# Reshaping an antibody against Giardia Spb1

Our target was the rRNA methyltransferase Spb1 from Giardia intestinalis, or possibly just one domain of it. The site was mostly helical, with a hydrophobic patch among acidic and basic side chains, and the binder was an antibody Fv made of VH and VL.

Here is the target: MDFEARNKMSLSAVEKHNATLSTIQERLKNVFPDAKLIKVIDNTPPQSIGKGAHVTLQINCSDFKGLTLIRRHRLVSAVVDDLVESNRIHAISYLLSDK

And here is the starting Fv: VH: QVQLVQSGAEMKKPGASVKVSCKASGYTFTDYAIHWVRQAPGQGLEWMGWISPSDGKTNYAQKFQDWVTMTRDTSINTAYMELRLRSDDTAVYYCARLSGPFPIPVFGDWGQGTLVTVSS VL: DIQMTQSPSFLSASVGDRVTITCRASQGVNKFLAWYQQKPGKAPKLLIYAAKKLARGVPSRFGGSGSGTEFTLTISSLQPEDFATYYCQQQLSSPRTFGPGTKVEIK

Backbone model:
């Protein structure tokens, strides 16, 4: 694989990575419209770009009131399960609050 | 346009295996998992599992864990579902993909279905 | 696993009737509920996602409502092409279970 082909693959991988982050943000805003905070934190090591995103999903939303931690995680993960299944997301951490 | 085209109908005996193919077109095959759902005659829909074409990772419904094998060939954009058949496995087998423009993952794209008949 | 039920299992109605189909989940699924239409010999077709939102190209006579454990699909004025079986499906957790279906026949 020549140098130009590798550079094109790297740019395409970065574009797909950024599109994944944007998709997560857009979906979370749609599913949790009353959230006071929605933040997609990119924890992906630079050498891992193209191998699935590492994200922390930080959401402050009253929709979480009365729910166990496991139930809160499930509500959020259900929004992005397809991205995990397709290896566009590799790892997810959660910071979820009912405020 | 996304298309999922499946292999033709099969007739098998109990104890045999069947391998159903699902050829994808109109999108980047490695960007979406392929799910398999079956439907026995006159019955409802039953989810069987999924395969990620990018690395071949699978997740099977517990009922099918020891009976199904899902594979793929990324060179021809094709997913496969192989099932070791029992007498009650007569069904239409569908491949399906979760559609990307929705804010929640839903099955927006389906293959046409493959009838597998198990008879002695 | 989250168990899904539907009622009625079967209904017969006339063109122009308002039809309502109910789906119940054994655990709360928030808005993660889809409805599919299936005609004989065909694959299911997505009608409703997120409990209430119409999929692209679906006629406005179809509507969804509900959240948590109880959901409805309504067809406001039944048409001859609406003869089909309708399935709900929860999309909150694996396995993404389907309801048993509601078969709608036109009188």
């Amino acid at each position: 694989m020549d140098f130009e082909a590798r550079n094109k693959m790297s740019l395409s991988a970065v574009e797909k990575h950024n599109a994944t982050l944007s998709t997560i943000q857009e979906r979370l805003k749609n599913v949790f419209p009353d959230a006071k905070l929605i933040k997609v934190i990119d924890n992906t090591p630079p050498q891992s770009i193209g191998k699935g995103a590492h994200v922390t999903l930080q959401i402050n939303c009253s929709d979480f009131k009365g729910l166990t931690l496991i139930r809160r995680h499930r509500l959020v993960s259900a929004v992005v399960d397809d991205l995990v299944e397709s290896n566009r997301i590799h790892a997810i951490s959660y910071l979820l609050s009912d405020k | 346009q996304v298309q999922l085209v499946q292999s033709g109908a099969e007739m098998k005996k109990p104890g045999a295996s069947v391998k159903v193919s699902c050829k994808a077109s109109g999108y980047t095959f490695t960007d979406y998992a392929i799910h398999w759902v079956r439907q026995a005659p006159g019955q409802g829909l039953e989810w069987m599992g999924w395969i990620s074409p990018s690395d071949g990772k699978t997740n099977y419904a517990q009922k099918f864990q020891d009976w199904v094998t899902m594979t793929r060939d990324t060179s021809i954009n094709t997913a496969y579902m192989e099932l070791r058949l029992r007498s009650d496995d007569t069904a239409v087998y569908y491949c399906a993909r979760l559609s990307g423009p929705f804010p929640i993952p839903v099955f927006g794209d389906w293959g046409q279905g493959t009838l597998v008949t198990v008879s002695s | 696993d989250i168990q899904m039920t539907q009622s009625p299992s079967f209904l017969s109605a006339s063109v122009g009737d308002r039809v309502t189909i109910t789906c119940r989940a054994s655990q709360g699924v928030n808005k993660f509920l889809a409805w599919y239409q299936q005609k004989p010999g065909k694959a299911p077709k997505l009608l409703i996602y997120a409990a209430k939102k119409l999929a692209r190209g679906v006629p406005s006579r179809f509507g969804g409502s509900g959240s948590g454990t109880e959901f409805t699909l309504t067809i406001s004025s039944l048409q001859p092409e609406d003869f089909a079986t309708y399935y709900c499906q929860q999309q909150l957790s694996s396995p993404r279970t389907f309801g048993p279906g509601t078969k709608v026949e036109i009188k």

All the structures and binding effects you'll meet were predicted by a model, and experiments might tell a different story. Numbering runs sequentially along each chain, without an antibody scheme. Binder residues carry a VH or VL label; the rest belong to the target.

At the outset, VL F32 lay on the hydrophobic patch of V31, L75, A78 and V79. VL R96 formed salt bridges with D81 and E85, while VH A33, VH H35 and VH W50 gathered around E85. Each variant was built on the running best and compared with it.

## VH D31→E and VL K31→Y

We began with VH D31→E and VL K31→Y, which were predicted to weaken binding. The longer glutamate kept the aspartate's salt bridge with K16 and its backbone hydrogen bond to S86. But where the lysine had hydrogen-bonded to the backbone of V31, the tyrosine only grazed that residue, and CDR-H3 lost packing on R27 and V79. Those losses seemed the likelier cause, and the starting design stayed.

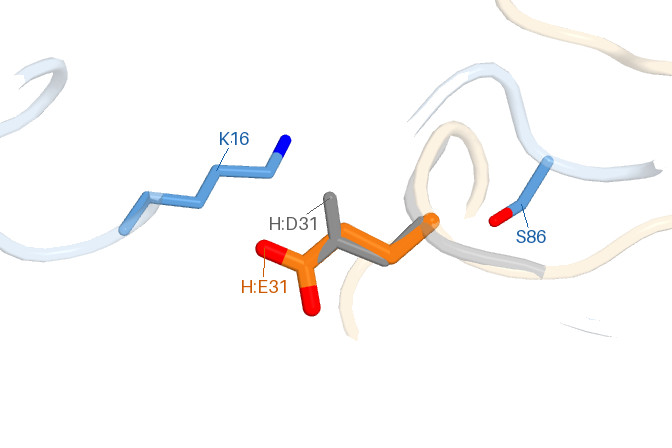
VH D31→E beside K16 and S86, with the old side chain in gray, the new one in orange and target residues in blue. Only one of the repeated predictions is pictured each time, with dashes for its possible hydrogen bonds; some don't hold up in repeat predictions, and the text doesn't count them.

## VH T30→L and VL S93→D

The pairing of VH T30→L and VL S93→D was computed to be strongly favorable. VH position 30 hardly touched S86 before or after. In CDR-L3, however, a serine resting against R74 became an aspartate bridging to R71 and R74. An acid facing arginines offered a natural explanation, although it wasn't tested alone. This variant became the running best.

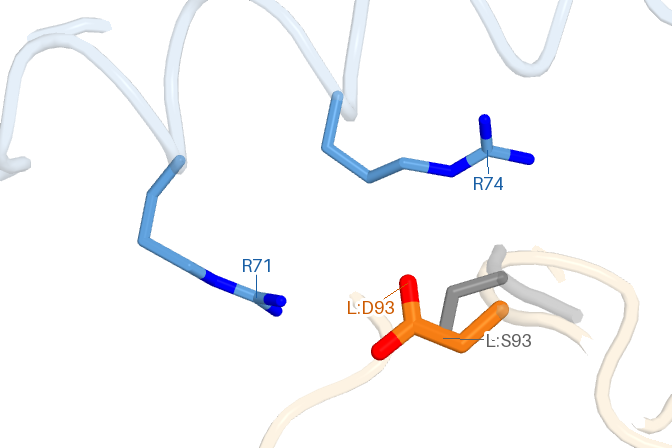
VL S93→D with the target's R71 and R74.

## VH Y32→H and VL N30→Y

Next came VH Y32→H with VL N30→Y, predicted to strengthen binding. The histidine, like its predecessor, merely brushed S86, so consider CDR-L1. There the asparagine had packed against L75. The tyrosine kept that contact, reached the target's F32 and D63, and hydrogen-bonded to D63 and the backbone of V31. A ring tipped with a hydroxyl plausibly suited this partly greasy, partly polar surface, outweighing some lost CDR-H3 packing. Both replacements were carried forward.

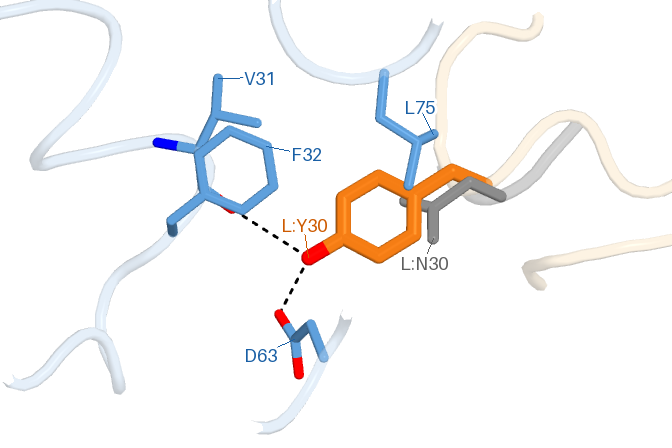
VL N30→Y among the target's V31, F32, D63 and L75.

## VH S54→D and VH I104→V

With VH S54→D and VH I104→V, predicted binding was essentially unchanged. The serine's hydrogen bond to the backbone of S86 gave way to one from aspartate to N87, perhaps an even trade. Isoleucine and valine both made only glancing contact. VH P105 lost its packing against D81 and D82, with no evident net cost. The running best stood.

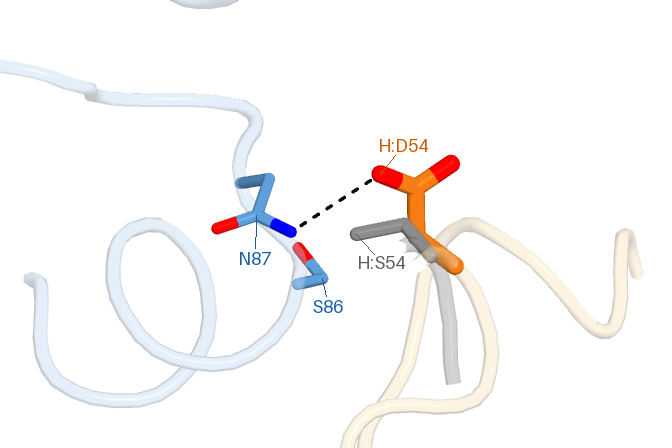
VH S54→D near the target's S86 and N87.

## VH I104→L and VL L92→F

VH I104→L together with VL L92→F was computed to be unfavorable and wasn't kept. Locally, you might have expected otherwise: the new leucine settled against V31 and V79, which isoleucine had only skimmed, and the phenylalanine retained packing on R74 and L75 while adding a backbone hydrogen bond to R74. Elsewhere, though, VL Y30 lost packing on the target's F32 and D63, as did VH P105 on D81. The new shapes may have disturbed their neighbors.

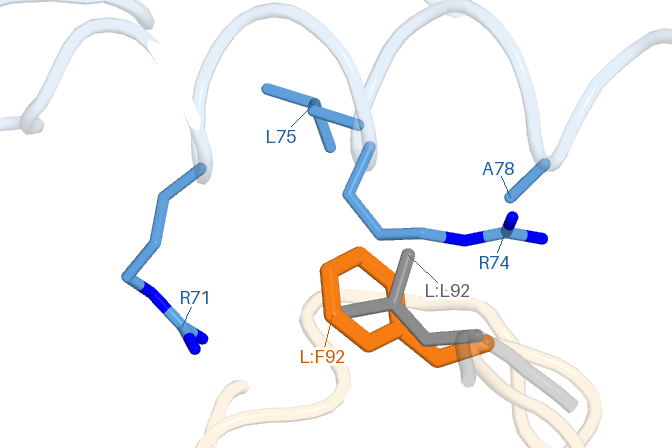
VL L92→F alongside the target's R71, R74, L75 and A78.

## VL F32→I and VL R96→Y

The variant carrying VL F32→I and VL R96→Y was predicted to weaken binding. Phenylalanine had covered L75, A78 and V79, whereas isoleucine scarcely reached the patch. Arginine's salt bridges with D81 and E85 shrank to a tyrosine hydrogen bond with D81. Either the lost hydrophobic cover or the lost charge could have been responsible, and neither replacement went forward.

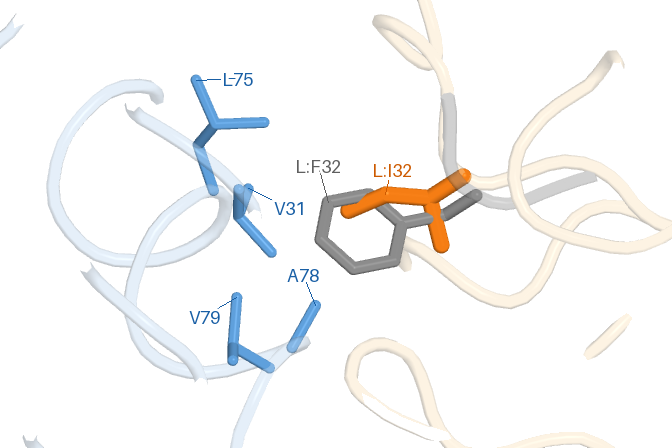
VL F32→I facing the target's V31, L75, A78 and V79.

## VH F102→S and VL Y30→G

VH F102→S and VL Y30→G were predicted to weaken binding sharply, and were dropped. The phenylalanine had leaned on E26 and N30; serine found no lasting contact. Glycine gave up the tyrosine's hydrogen bonds and packing, leaving faint contact with R71 and L75. Removing both rings probably left too much surface uncovered.

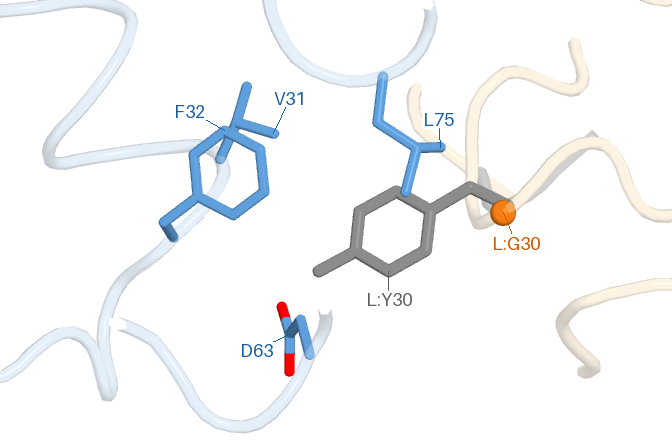
VL Y30→G with the target's V31, F32, D63 and L75.

## VH D31→N, VL Q91→N and VL R96→Y

The combination of VH D31→N, VL Q91→N and VL R96→Y was computed to be unfavorable. VL position 91 was marginal either way. The other replacements each turned charge pairing into neutral hydrogen bonding: the VH asparagine still reached K16, and the VL tyrosine reached D81 but let go of E85. That suggested these charged target residues preferred charged partners. The running best remained.

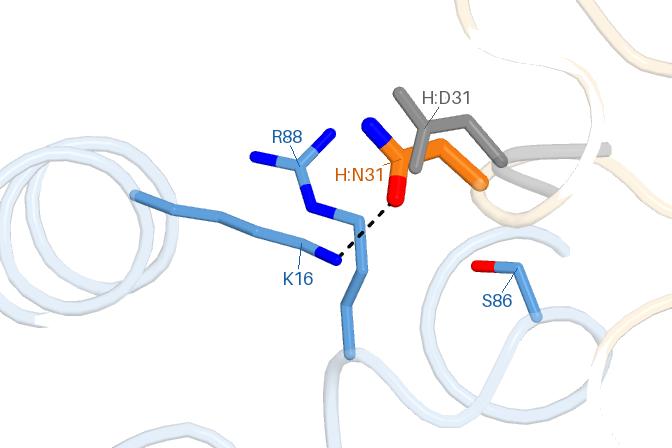
VH D31→N near the target's K16, S86 and R88.

## VH F102→L and VH P105→S

Within CDR-H3, VH F102→L and VH P105→S were predicted to weaken binding. Leucine lost the ring's contacts with E26 and N30 and only grazed R27. Serine offered a hydrogen bond to D82 in place of proline's packing across V79, D81 and D82, and may also have loosened the loop. The pair was set aside.

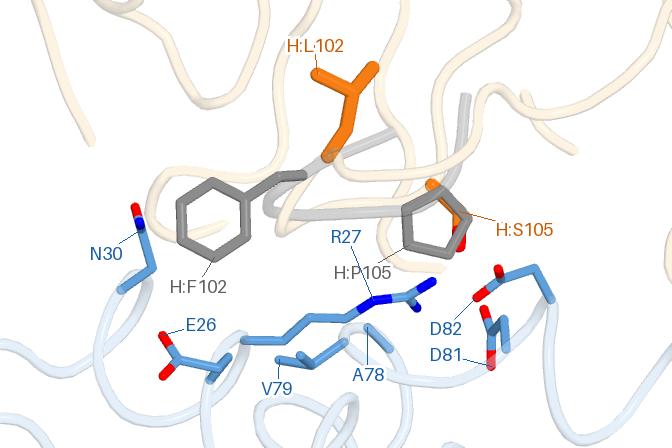
VH P105→S and VH F102→L with the target's E26, R27, N30, V79, D81 and D82.

## VH P103→R and VL Y30→S

For VH P103→R with VL Y30→S, the computed effect was unfavorable. Arginine rested on N30 as proline had. Serine, despite its hydroxyl, made none of the tyrosine's hydrogen bonds and hardly met L75, so reach and ring surface probably mattered at that position. Neither replacement was retained.

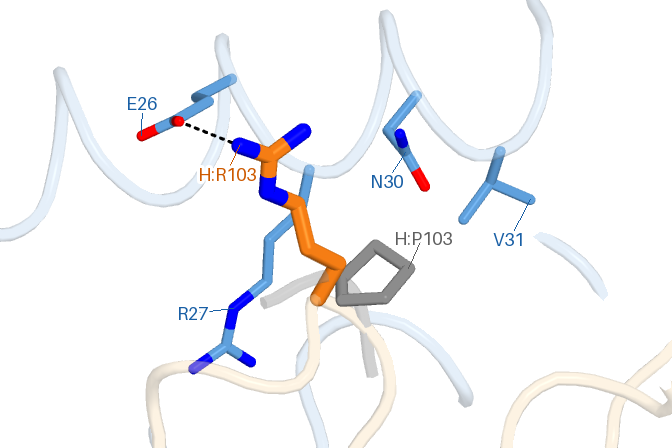
VH P103→R beside the target's E26, R27, N30 and V31.

## VH P105→L, VL Q27→R and VL D93→E

Taken together, VH P105→L, VL Q27→R and VL D93→E were predicted to weaken binding, leaving the running best in place. Each was a suspect. Leucine kept only D82 among proline's partners. Arginine brought a positive charge close to R71, which glutamine had merely brushed. And glutamate, though still acidic, lay against R74 without the aspartate's salt bridge, hinting that length mattered along with charge.

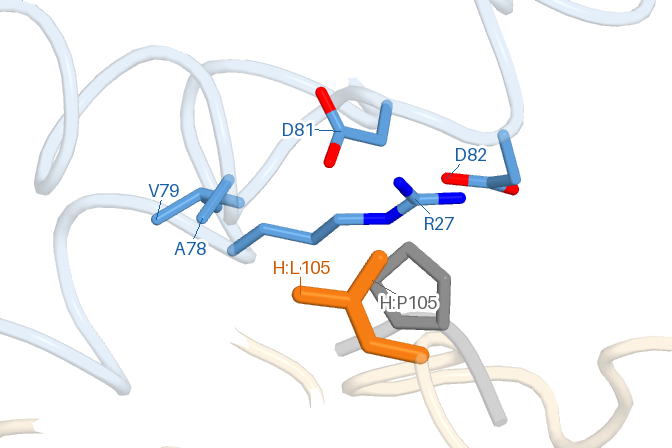
VH P105→L with the target's R27, A78, V79, D81 and D82.

## VH L30→E and VL D93→V

VH L30→E plus VL D93→V was computed to be unfavorable and went no further. VH position 30 stayed at the fringe, near S86. Valine still touched R74 but couldn't replace the aspartate's salt bridge, and VH P105 slipped off D81. The missing charge pair seemed the simplest explanation.

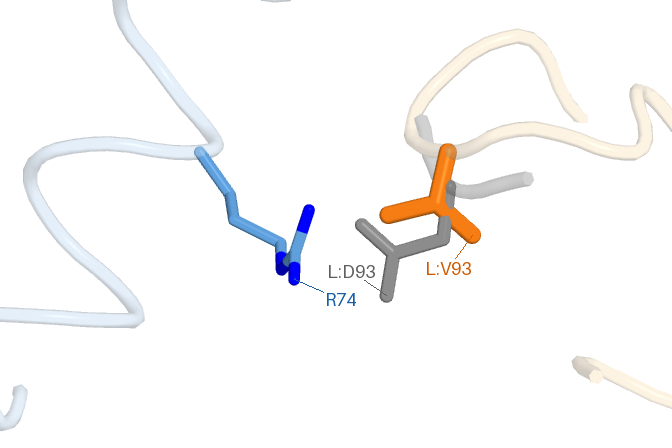
VL D93→V next to the target's R74.

## VH A33→M, VH W50→I and VH G100→Q

Then came VH A33→M, VH W50→I and VH G100→Q, predicted to weaken binding. Methionine contacted E85 as alanine had, but isoleucine lost most of the tryptophan's contact there, and glutamine lacked glycine's backbone hydrogen bond to R27. Hydrogen bonds from VH H35 to E85 and from the VH D31 backbone to S86 also vanished. The fit around E85 appeared to have been upset, and the variant was discarded.

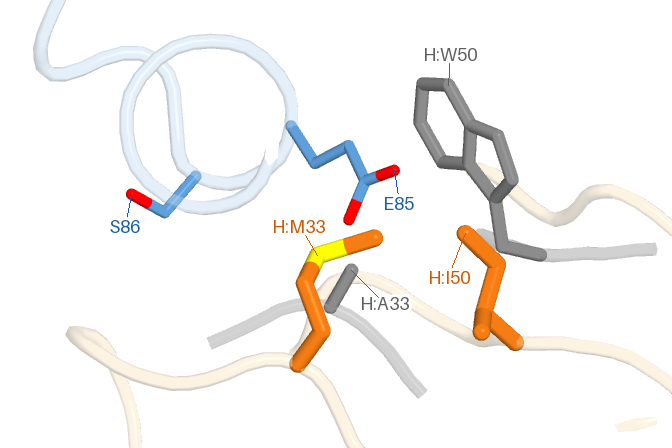
VH A33→M and VH W50→I around the target's E85 and S86.

## VH S54→F, VL K31→I and VL K53→R

The set of VH S54→F, VL K31→I and VL K53→R was computed to be favorable. Phenylalanine exchanged serine's hydrogen bond to the S86 backbone for packing against N87. Isoleucine sat on V31, as the lysine by then did, but offered a wholly nonpolar side chain. Arginine restored a hydrogen bond to N30 that VL K53 had made at the start and since lost. Any of these could have helped, and all entered the running best.

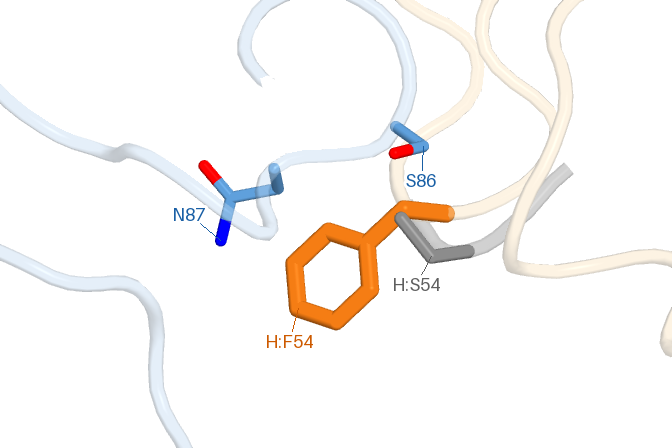
VH S54→F beside the target's S86 and N87.

## VH P103→A and VL I31→F

VH P103→A with VL I31→F was predicted to weaken binding greatly and wasn't adopted. Phenylalanine met V31 just as isoleucine had. Alanine, however, lost proline's packing on N30 and V31, and neighboring VH F102 came away from E26, R27 and N30. The proline may have helped position the loop, though the bulkier VL residue could also have displaced it.

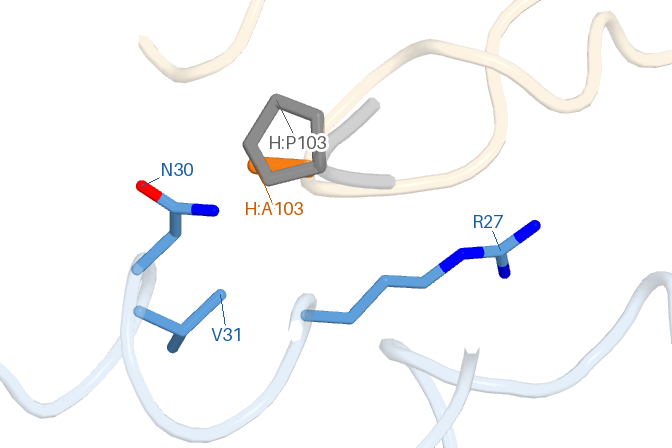
VH P103→A with the target's R27, N30 and V31.

## The replacements carried forward

The best design overall carried VH T30→L, VH Y32→H and VH S54→F, with VL N30→Y, VL K31→I, VL K53→R and VL S93→D. Together they were predicted to strengthen binding greatly over the start, and the interface was modelled with confidence.

Here is its sequence: VH: QVQLVQSGAEMKKPGASVKVSCKASGYTFLDHAIHWVRQAPGQGLEWMGWISPFDGKTNYAQKFQDWVTMTRDTSINTAYMELRLRSDDTAVYYCARLSGPFPIPVFGDWGQGTLVTVSS VL: DIQMTQSPSFLSASVGDRVTITCRASQGVYIFLAWYQQKPGKAPKLLIYAAKRLARGVPSRFGGSGSGTEFTLTISSLQPEDFATYYCQQQLDSPRTFGPGTKVEIK

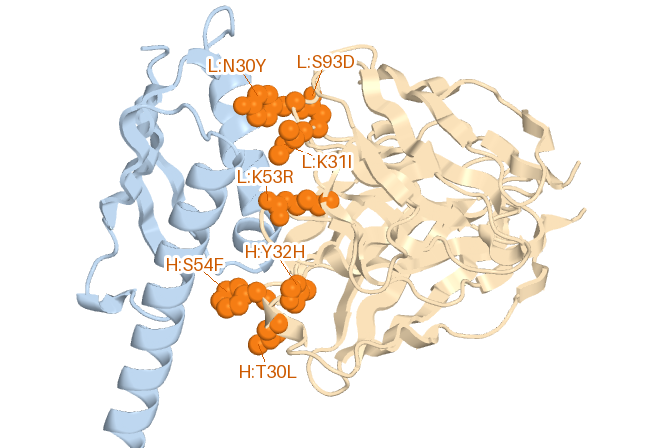
The final complex, with the target in pale blue, the binder in pale orange and side chains that differ from the start as orange spheres.

So what did this target want? Because replacements always came in groups, the lessons for single positions are inferences. The predictions favored matched charges: aspartate at VL 93 for R74, arginine at VL 96 for D81 and E85, and aspartate at VH 31 for K16. They favored rings in particular places, with VL Y30 spanning V31, D63 and L75, VL F32 on the hydrophobic patch, VH F102 against E26 and N30, and VH W50 beside E85. They also favored keeping VH P103 and VH P105, whose compact rings lay against the helices.

They argued against shrinking those aromatics, neutralizing the salt bridges, lengthening VL D93 or placing a positive charge near R71. Nor were rings welcome everywhere: variants with an aromatic at VL 31 or VL 92 were predicted to bind more weakly, and each lost contacts elsewhere in the interface.